Mutations in a helical minibinder against a polyhydroxyalkanoic acid system protein

The surface this binder covers on its target, a bacterial polyhydroxyalkanoic acid system protein, is made of helices, strands and connecting loops. The strands contribute mostly hydrophobic side chains, while the helices mix these with polar and charged ones. The 75-residue minibinder lays two helices across this surface.

Target sequence: MSKPVTITIPHQLGAAEARRRIEEGFGQLIGQAGGVIKDVQKSWTGDALTFSAQAMGQPVSGVLTVFADSVRMDIVLPGLLGVIAGKITGQVKKQGQLLLEKK

Starting binder: SEEEELEALKRAVKRMLSPFIRLVRSFVNKFERMRRRAARAGDKKEAGDLAFVKQFLKGLLRALQQFYTAVANDN

Predicted starting complex, target first:
Amino acid sequence: MSKPVTITIPHQLGAAEARRRIEEGFGQLIGQAGGVIKDVQKSWTGDALTFSAQAMGQPVSGVLTVFADSVRMDIVLPGLLGVIAGKITGQVKKQGQLLLEKK
Amino acid sequence: SEEEELEALKRAVKRMLSPFIRLVRSFVNKFERMRRRAARAGDKKEAGDLAFVKQFLKGLLRALQQFYTAVANDN
Repeated sequence: MSKPVTITIPHQLGAAEARRRIEEGFGQLIGQAGGVIKDVQKSWTGDALTFSAQAMGQPVSGVLTVFADSVRMDIVLPGLLGVIAGKITGQVKKQGQLLLEKK
Repeated sequence: SEEEELEALKRAVKRMLSPFIRLVRSFVNKFERMRRRAARAGDKKEAGDLAFVKQFLKGLLRALQQFYTAVANDN
């Protein structure tokens, strides 16, 4: 399980205008990425935008939540917390097991 | 040894973060250039939209740098 990186940006735009700027910004970011960001998926559920993509070949995902006076972005970093959690939790039984999708 | 494995994990985390930090920094710079171009062209709406997105990118950059520093300085 990965812990997200959380970023909160205050604004005085109201939720609708902030949402519009976010959509525009996503499009600009993808358009300027030159192929470094691929396989972008995004979906709004209410005022929450769930997104996923490949950045430099690594999966990135997160949730961007719009409030009337702020926007919060929670980004899940690939593998970093999984590696750390595996080291410290004792879930590592023996290193002879294959590195598969499941433990 | 367990200490050697922990240090190797710290190095791997930093190596994974470095390209993300560089990518985000490059986007911050690119969006600032785009913002300035829009402002010079008199497109205040576009300049404001780009400034808003740049603010998020700067926040992300700071968060990644703080995480990188915390991993690098952990005893």

All structures and binding outcomes here are computed, and none is measured. Each variant is made from the best design so far, called the parent, and compared with it. Mutations are always in the binder.

K45R, in helix 2, gives a better predicted binder. The lysine sits near the target's R20, a like charge. Arginine keeps that pairing but also packs against R20. The flat guanidinium groups of two arginines can stack despite their charges, so the added contact may be what helps. K45R is carried forward.

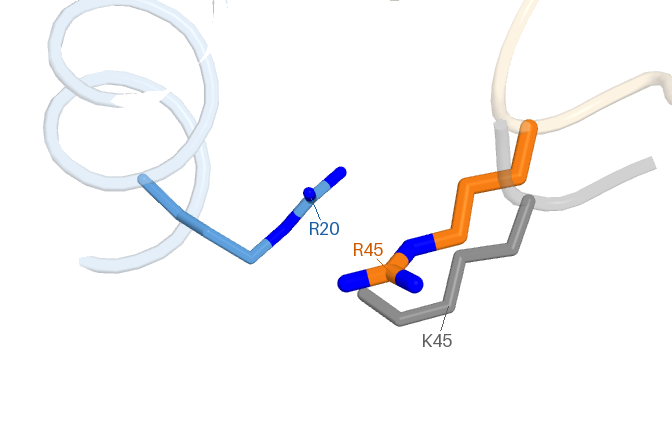
K45R beside target R20, with the old side chain in gray, the new one in orange and the target residue in blue. The close-ups each come from a single predicted structure, whose polar contacts are dashed; the text goes by what most predictions agree on, which may be fewer bonds.

K30S, in helix 1, is predicted to destabilize the complex severely. In the parent, the lysine lies against the target's Q32. Serine may be too short to reach it, but the variant cannot be placed reliably on the target, so there are no new contacts to explain so large a drop. K30 stays.

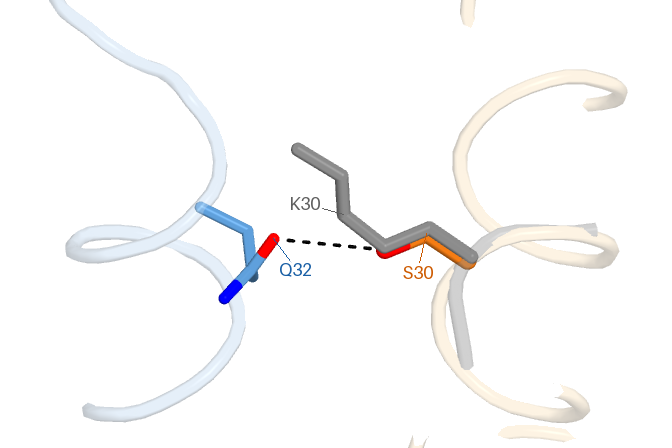
K30S with target Q32.

K10R/F31A/F56Y, spanning both helices, is a poorer predicted binder. Binder position 10 has no consistent contact with the target as either residue. In helix 1, F31 rests on the target's Q28 and L29, whereas alanine only grazes L29, and the binder's K30 and M34 pick up contacts on that patch. In helix 2, tyrosine keeps the contacts of F56 with target I9, V71 and M73, adds I7, and hydrogen bonds to the backbone of I7 and M73.

Losing the ring at 31 could be costly, and so could putting a hydroxyl among hydrophobic side chains at 56. This variant cannot separate the effects, and none of its mutations is kept.

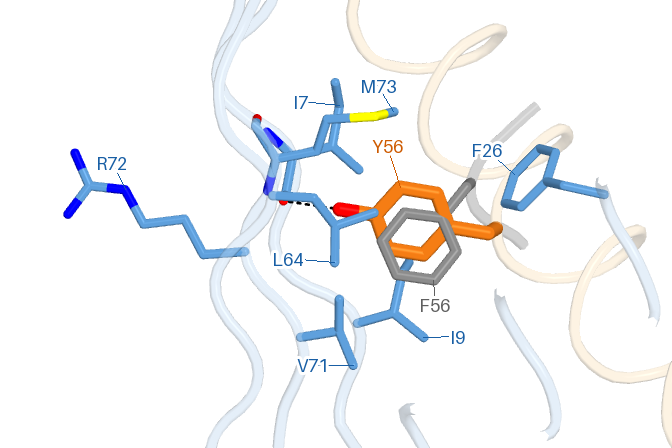
F56Y among target I7, I9, F26, L64, V71, R72 and M73.

V53F, in helix 2, makes a far better predicted binder. Valine touches only the target's G25, while phenylalanine covers G25, F26 and L29. A glycine leaves a hollow on a helix surface, and the larger ring probably fills it while reaching the hydrophobic residues nearby. The gain comes even though the binder's K30 stops packing against target Q32. This variant becomes the parent.

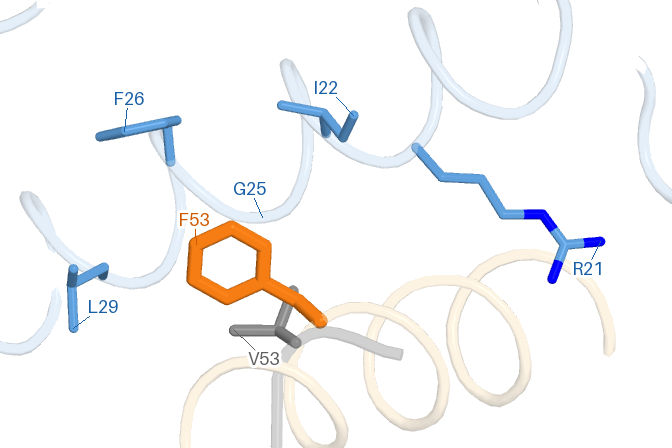
V53F with target R21, I22, G25, F26 and L29.

F56L, one turn along the same helix, is predicted to stabilize the complex. In this parent, phenylalanine contacts the target's I9 and V71, while leucine contacts I9, I22 and M73. Its neighbors change too: binder F52 gains target A18 and I22, and binder F53 also gains I22, although binder L60 loses its packing against target I7. The smaller side chain may let the two nearby rings settle more closely onto the target helix. F56L is kept.

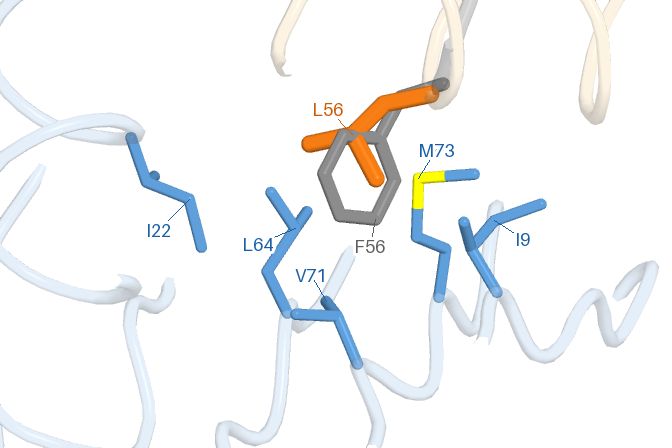
F56L among target I9, I22, L64, V71 and M73.

V13A/P19M/D74F yields a better predicted binder. In helix 1, V13 packs against the target's I84, while alanine only brushes L80, L81 and I84. Methionine at 19 keeps the proline's contact with target M56 and generally suits a helix better. In the binder's C-terminal loop, D74 hardly reaches target I88, but phenylalanine lies against I84, K87, I88 and Q91. Elsewhere, binder A12 gains target L80, and binder L17 and F67 gain target L81.

The ring at 74 makes the most visible change, but a more regular helix or a closer approach around the alanine could matter as well. No single mutation can take the credit, and all three go forward.

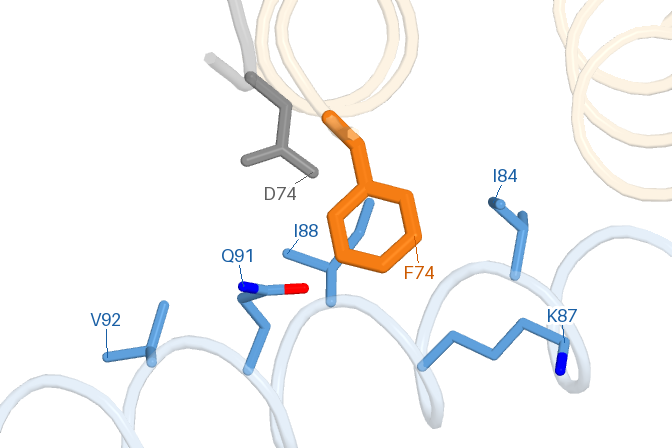
D74F with target I84, K87, I88, Q91 and V92.

M34R, in helix 1, leaves predicted binding about the same. Both side chains lie against the target's Q32, and arginine adds a hydrogen bond to Q28. Such a bond may do little more than replace those each partner makes with water. The parent keeps M34.

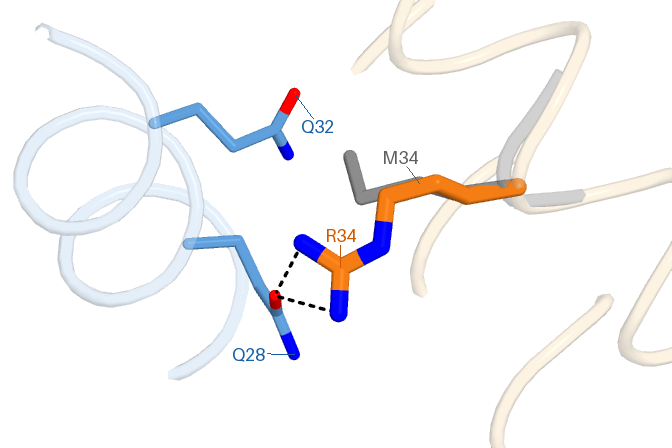
M34R beside target Q28 and Q32.

F27L, also in helix 1, is neither a better nor a poorer predicted binder. Phenylalanine spans the target's L29, Q32, A33 and I37, and leucine retains only L29 and Q32. The ring's extra reach appears to be dispensable when a hydrophobic side chain still covers those two. F27 remains.

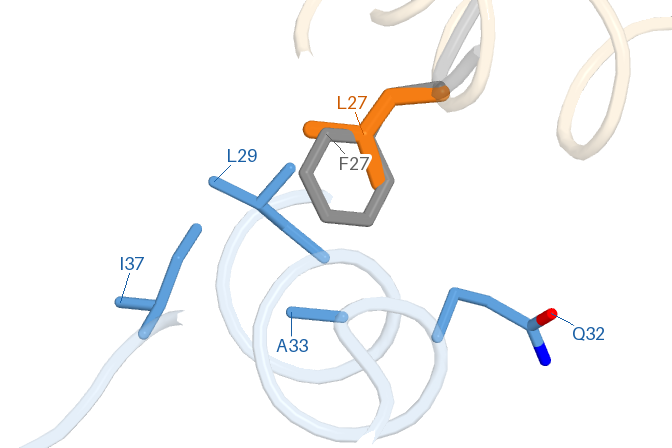
F27L with target L29, Q32, A33 and I37.

With G48E, in helix 2, the predicted stability of the complex is essentially unchanged. Glycine hydrogen bonds through its backbone to the target's R21, and glutamate keeps that bond while adding a salt bridge to the same arginine. The binder's D49 already pairs with R21, which may leave little for a second acid to gain. The mutation is not kept.

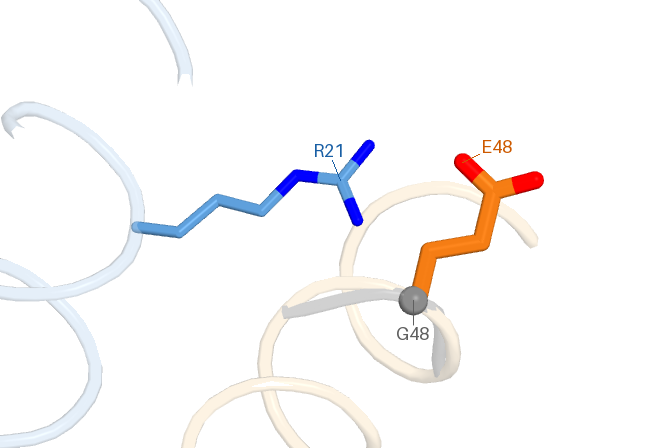
G48E beside target R21.

L60F, further along helix 2, is predicted neither to stabilize nor to destabilize the complex. Leucine makes only glancing contact with the target's strand residues I7, M73 and I75, while phenylalanine packs properly against I75. The contacts do not explain why this brings no benefit. L60 stays.

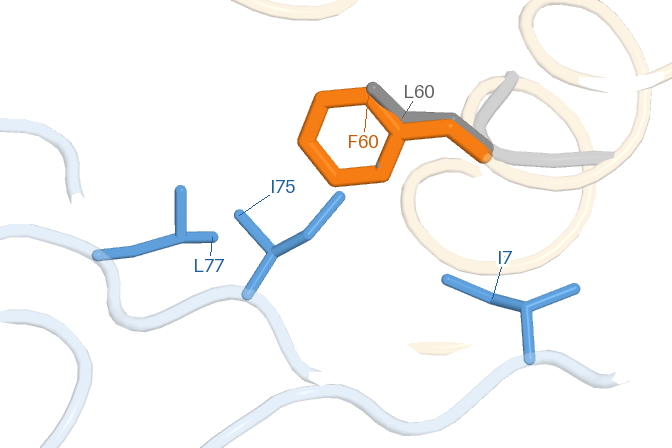
L60F with target I7, I75 and L77.

Q55M, in helix 2, gives a predicted binder on a par with the parent. Glutamine skims the target's I9, and methionine packs against it. A nonpolar side chain is a reasonable partner for isoleucine, but this contact seems too minor to matter. Q55 is retained.

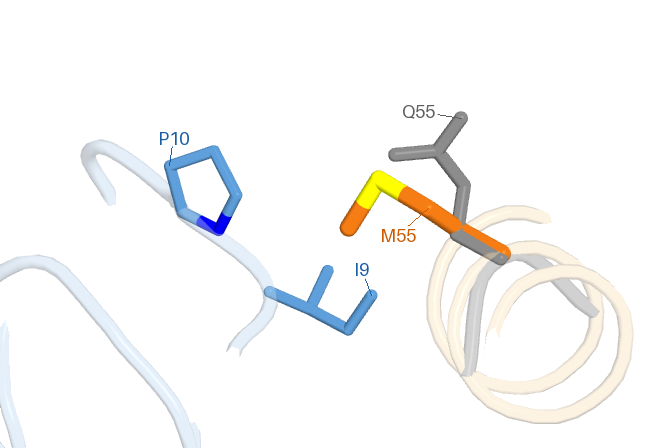
Q55M beside target I9 and P10.

F20M, in helix 1, makes no clear difference to predicted binding. The ring contacts the target's M56, Q58, V60, P78 and L81, and methionine keeps only L81. The contacts alone would suggest a loss and do not account for this tolerance. The parent keeps F20.

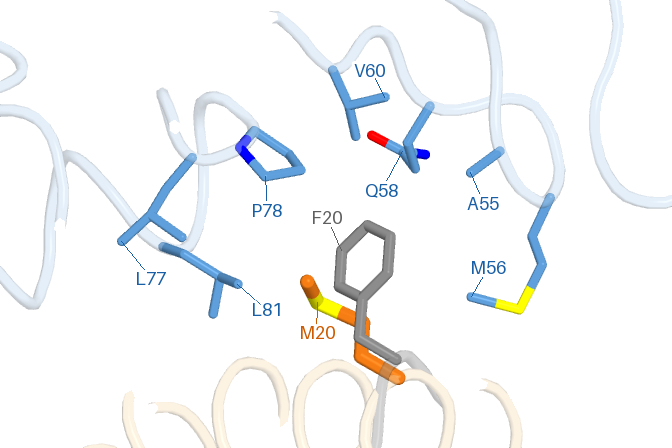
F20M among target A55, M56, Q58, V60, L77, P78 and L81.

L23I, a turn further along helix 1, is a comparable predicted binder. Both isomers sit against the target's V36 and M56. Nearby, binder M19 gains target Q58, and binder F20 trades target M56 for L77. Similar bulk on the same patch plausibly explains the even result, and L23 stays.

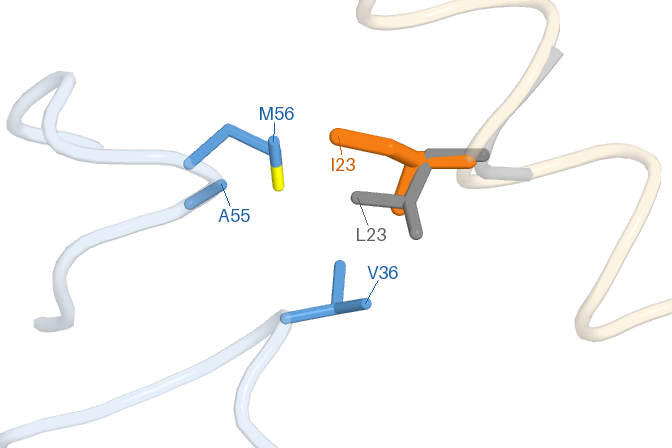
L23I with target V36, A55 and M56.

F31V, in helix 1, is predicted to destabilize the complex. Phenylalanine packs against the target's Q28 and L29, but valine scarcely reaches L29. The losses spread: binder F27 no longer packs against target Q32, binder K30 loses its hydrogen bond to the Q32 backbone, and binder F53 loses target I22. New contacts from binder D49 and Q55 to target R21, I9 and P10 do not make up the difference.

This position appears to need a large side chain. That also fits the earlier variant containing F31A, though it does not clear the other mutations made there. F31 is retained.

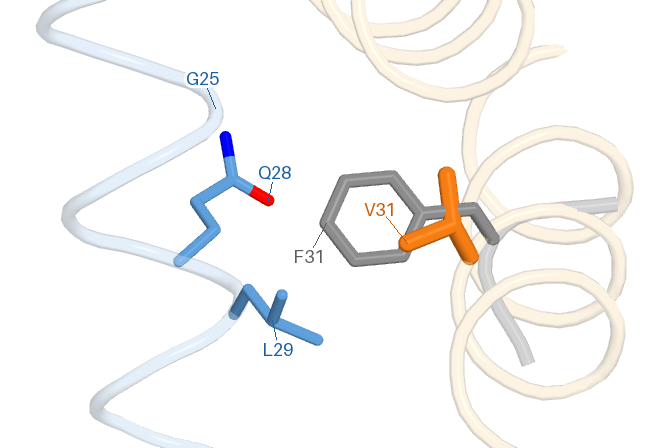
F31V with target G25, Q28 and L29.

L9K, early in helix 1, leaves the complex about as stable in prediction as the parent's. Leucine contacts the target's L80, I84 and K87. Lysine keeps L80 but brings a positive charge near K87, while binder A12 loses target L80 and binder F67 loses target I84. These changes look unfavorable, so the contacts leave the outcome unexplained. L9 stays.

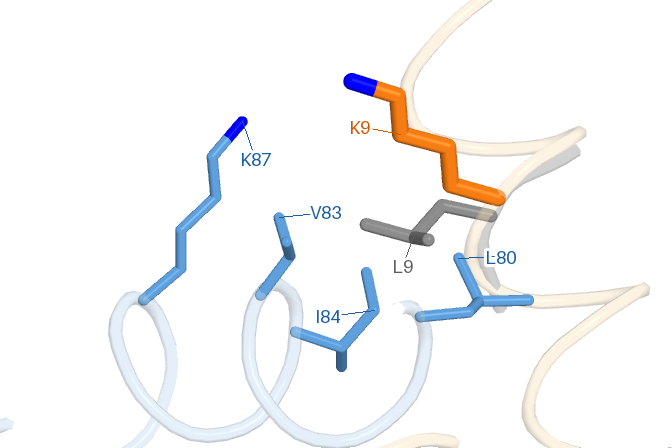
L9K with target L80, V83, I84 and K87.

F52I, in helix 2, produces a poorer predicted binder. The ring lies between the target's loop residues H11 and L13 and its helix residues A18, R21 and I22. Isoleucine holds only H11 and R21. Binder L56 and L60 gain some packing, while binder A63 loses target I7. The shorter, branched side chain probably cannot fill the space between loop and helix, even though it is hydrophobic. The parent keeps F52.

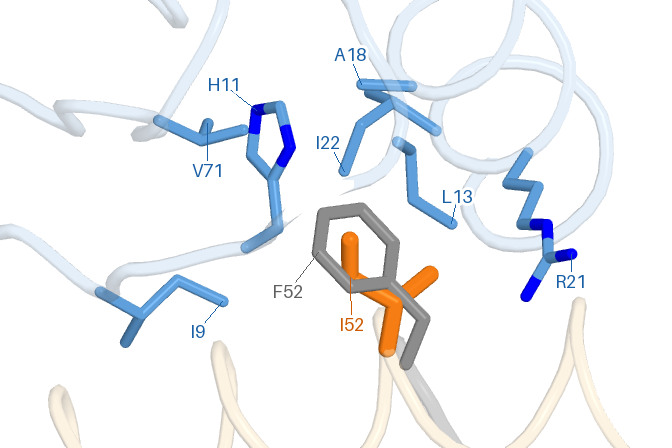
F52I among target I9, H11, L13, A18, R21, I22 and V71.

The best design of the series carries V13A/P19M/K45R/V53F/F56L/D74F and is a far better predicted binder than the start, with a confidently modelled interface.

Its sequence: SEEEELEALKRAAKRMLSMFIRLVRSFVNKFERMRRRAARAGDKREAGDLAFFKQLLKGLLRALQQFYTAVANFN

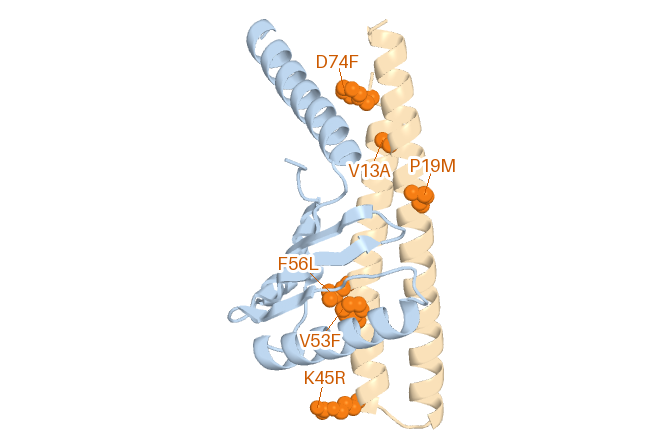
The whole final complex, with the target in pale blue, the binder in pale orange and side chains that differ from the start as orange spheres.

Against this target, the predictions favor large hydrophobic side chains along the target helix that runs through A18, I22, G25 and L29. On the binder, that means phenylalanine at 31, 52 and 53, with leucine preferred to phenylalanine at 56 when those rings are present. They also favor lysine at binder position 30, by the backbone of target Q32, and arginine at 45, against target R20. Binder A13, M19 and F74 are favored as a set, with the ring extending the interface to target I88 and Q91.

The changes to avoid are serine at binder position 30 and small or beta-branched side chains at 31, 52 and 53. Binder positions 9, 20, 23 and 27 each tolerate the one substitution tried, even where contacts are lost. Extra polar bonds at 34 and 48, and extra packing at 55 and 60, bring no predicted gain.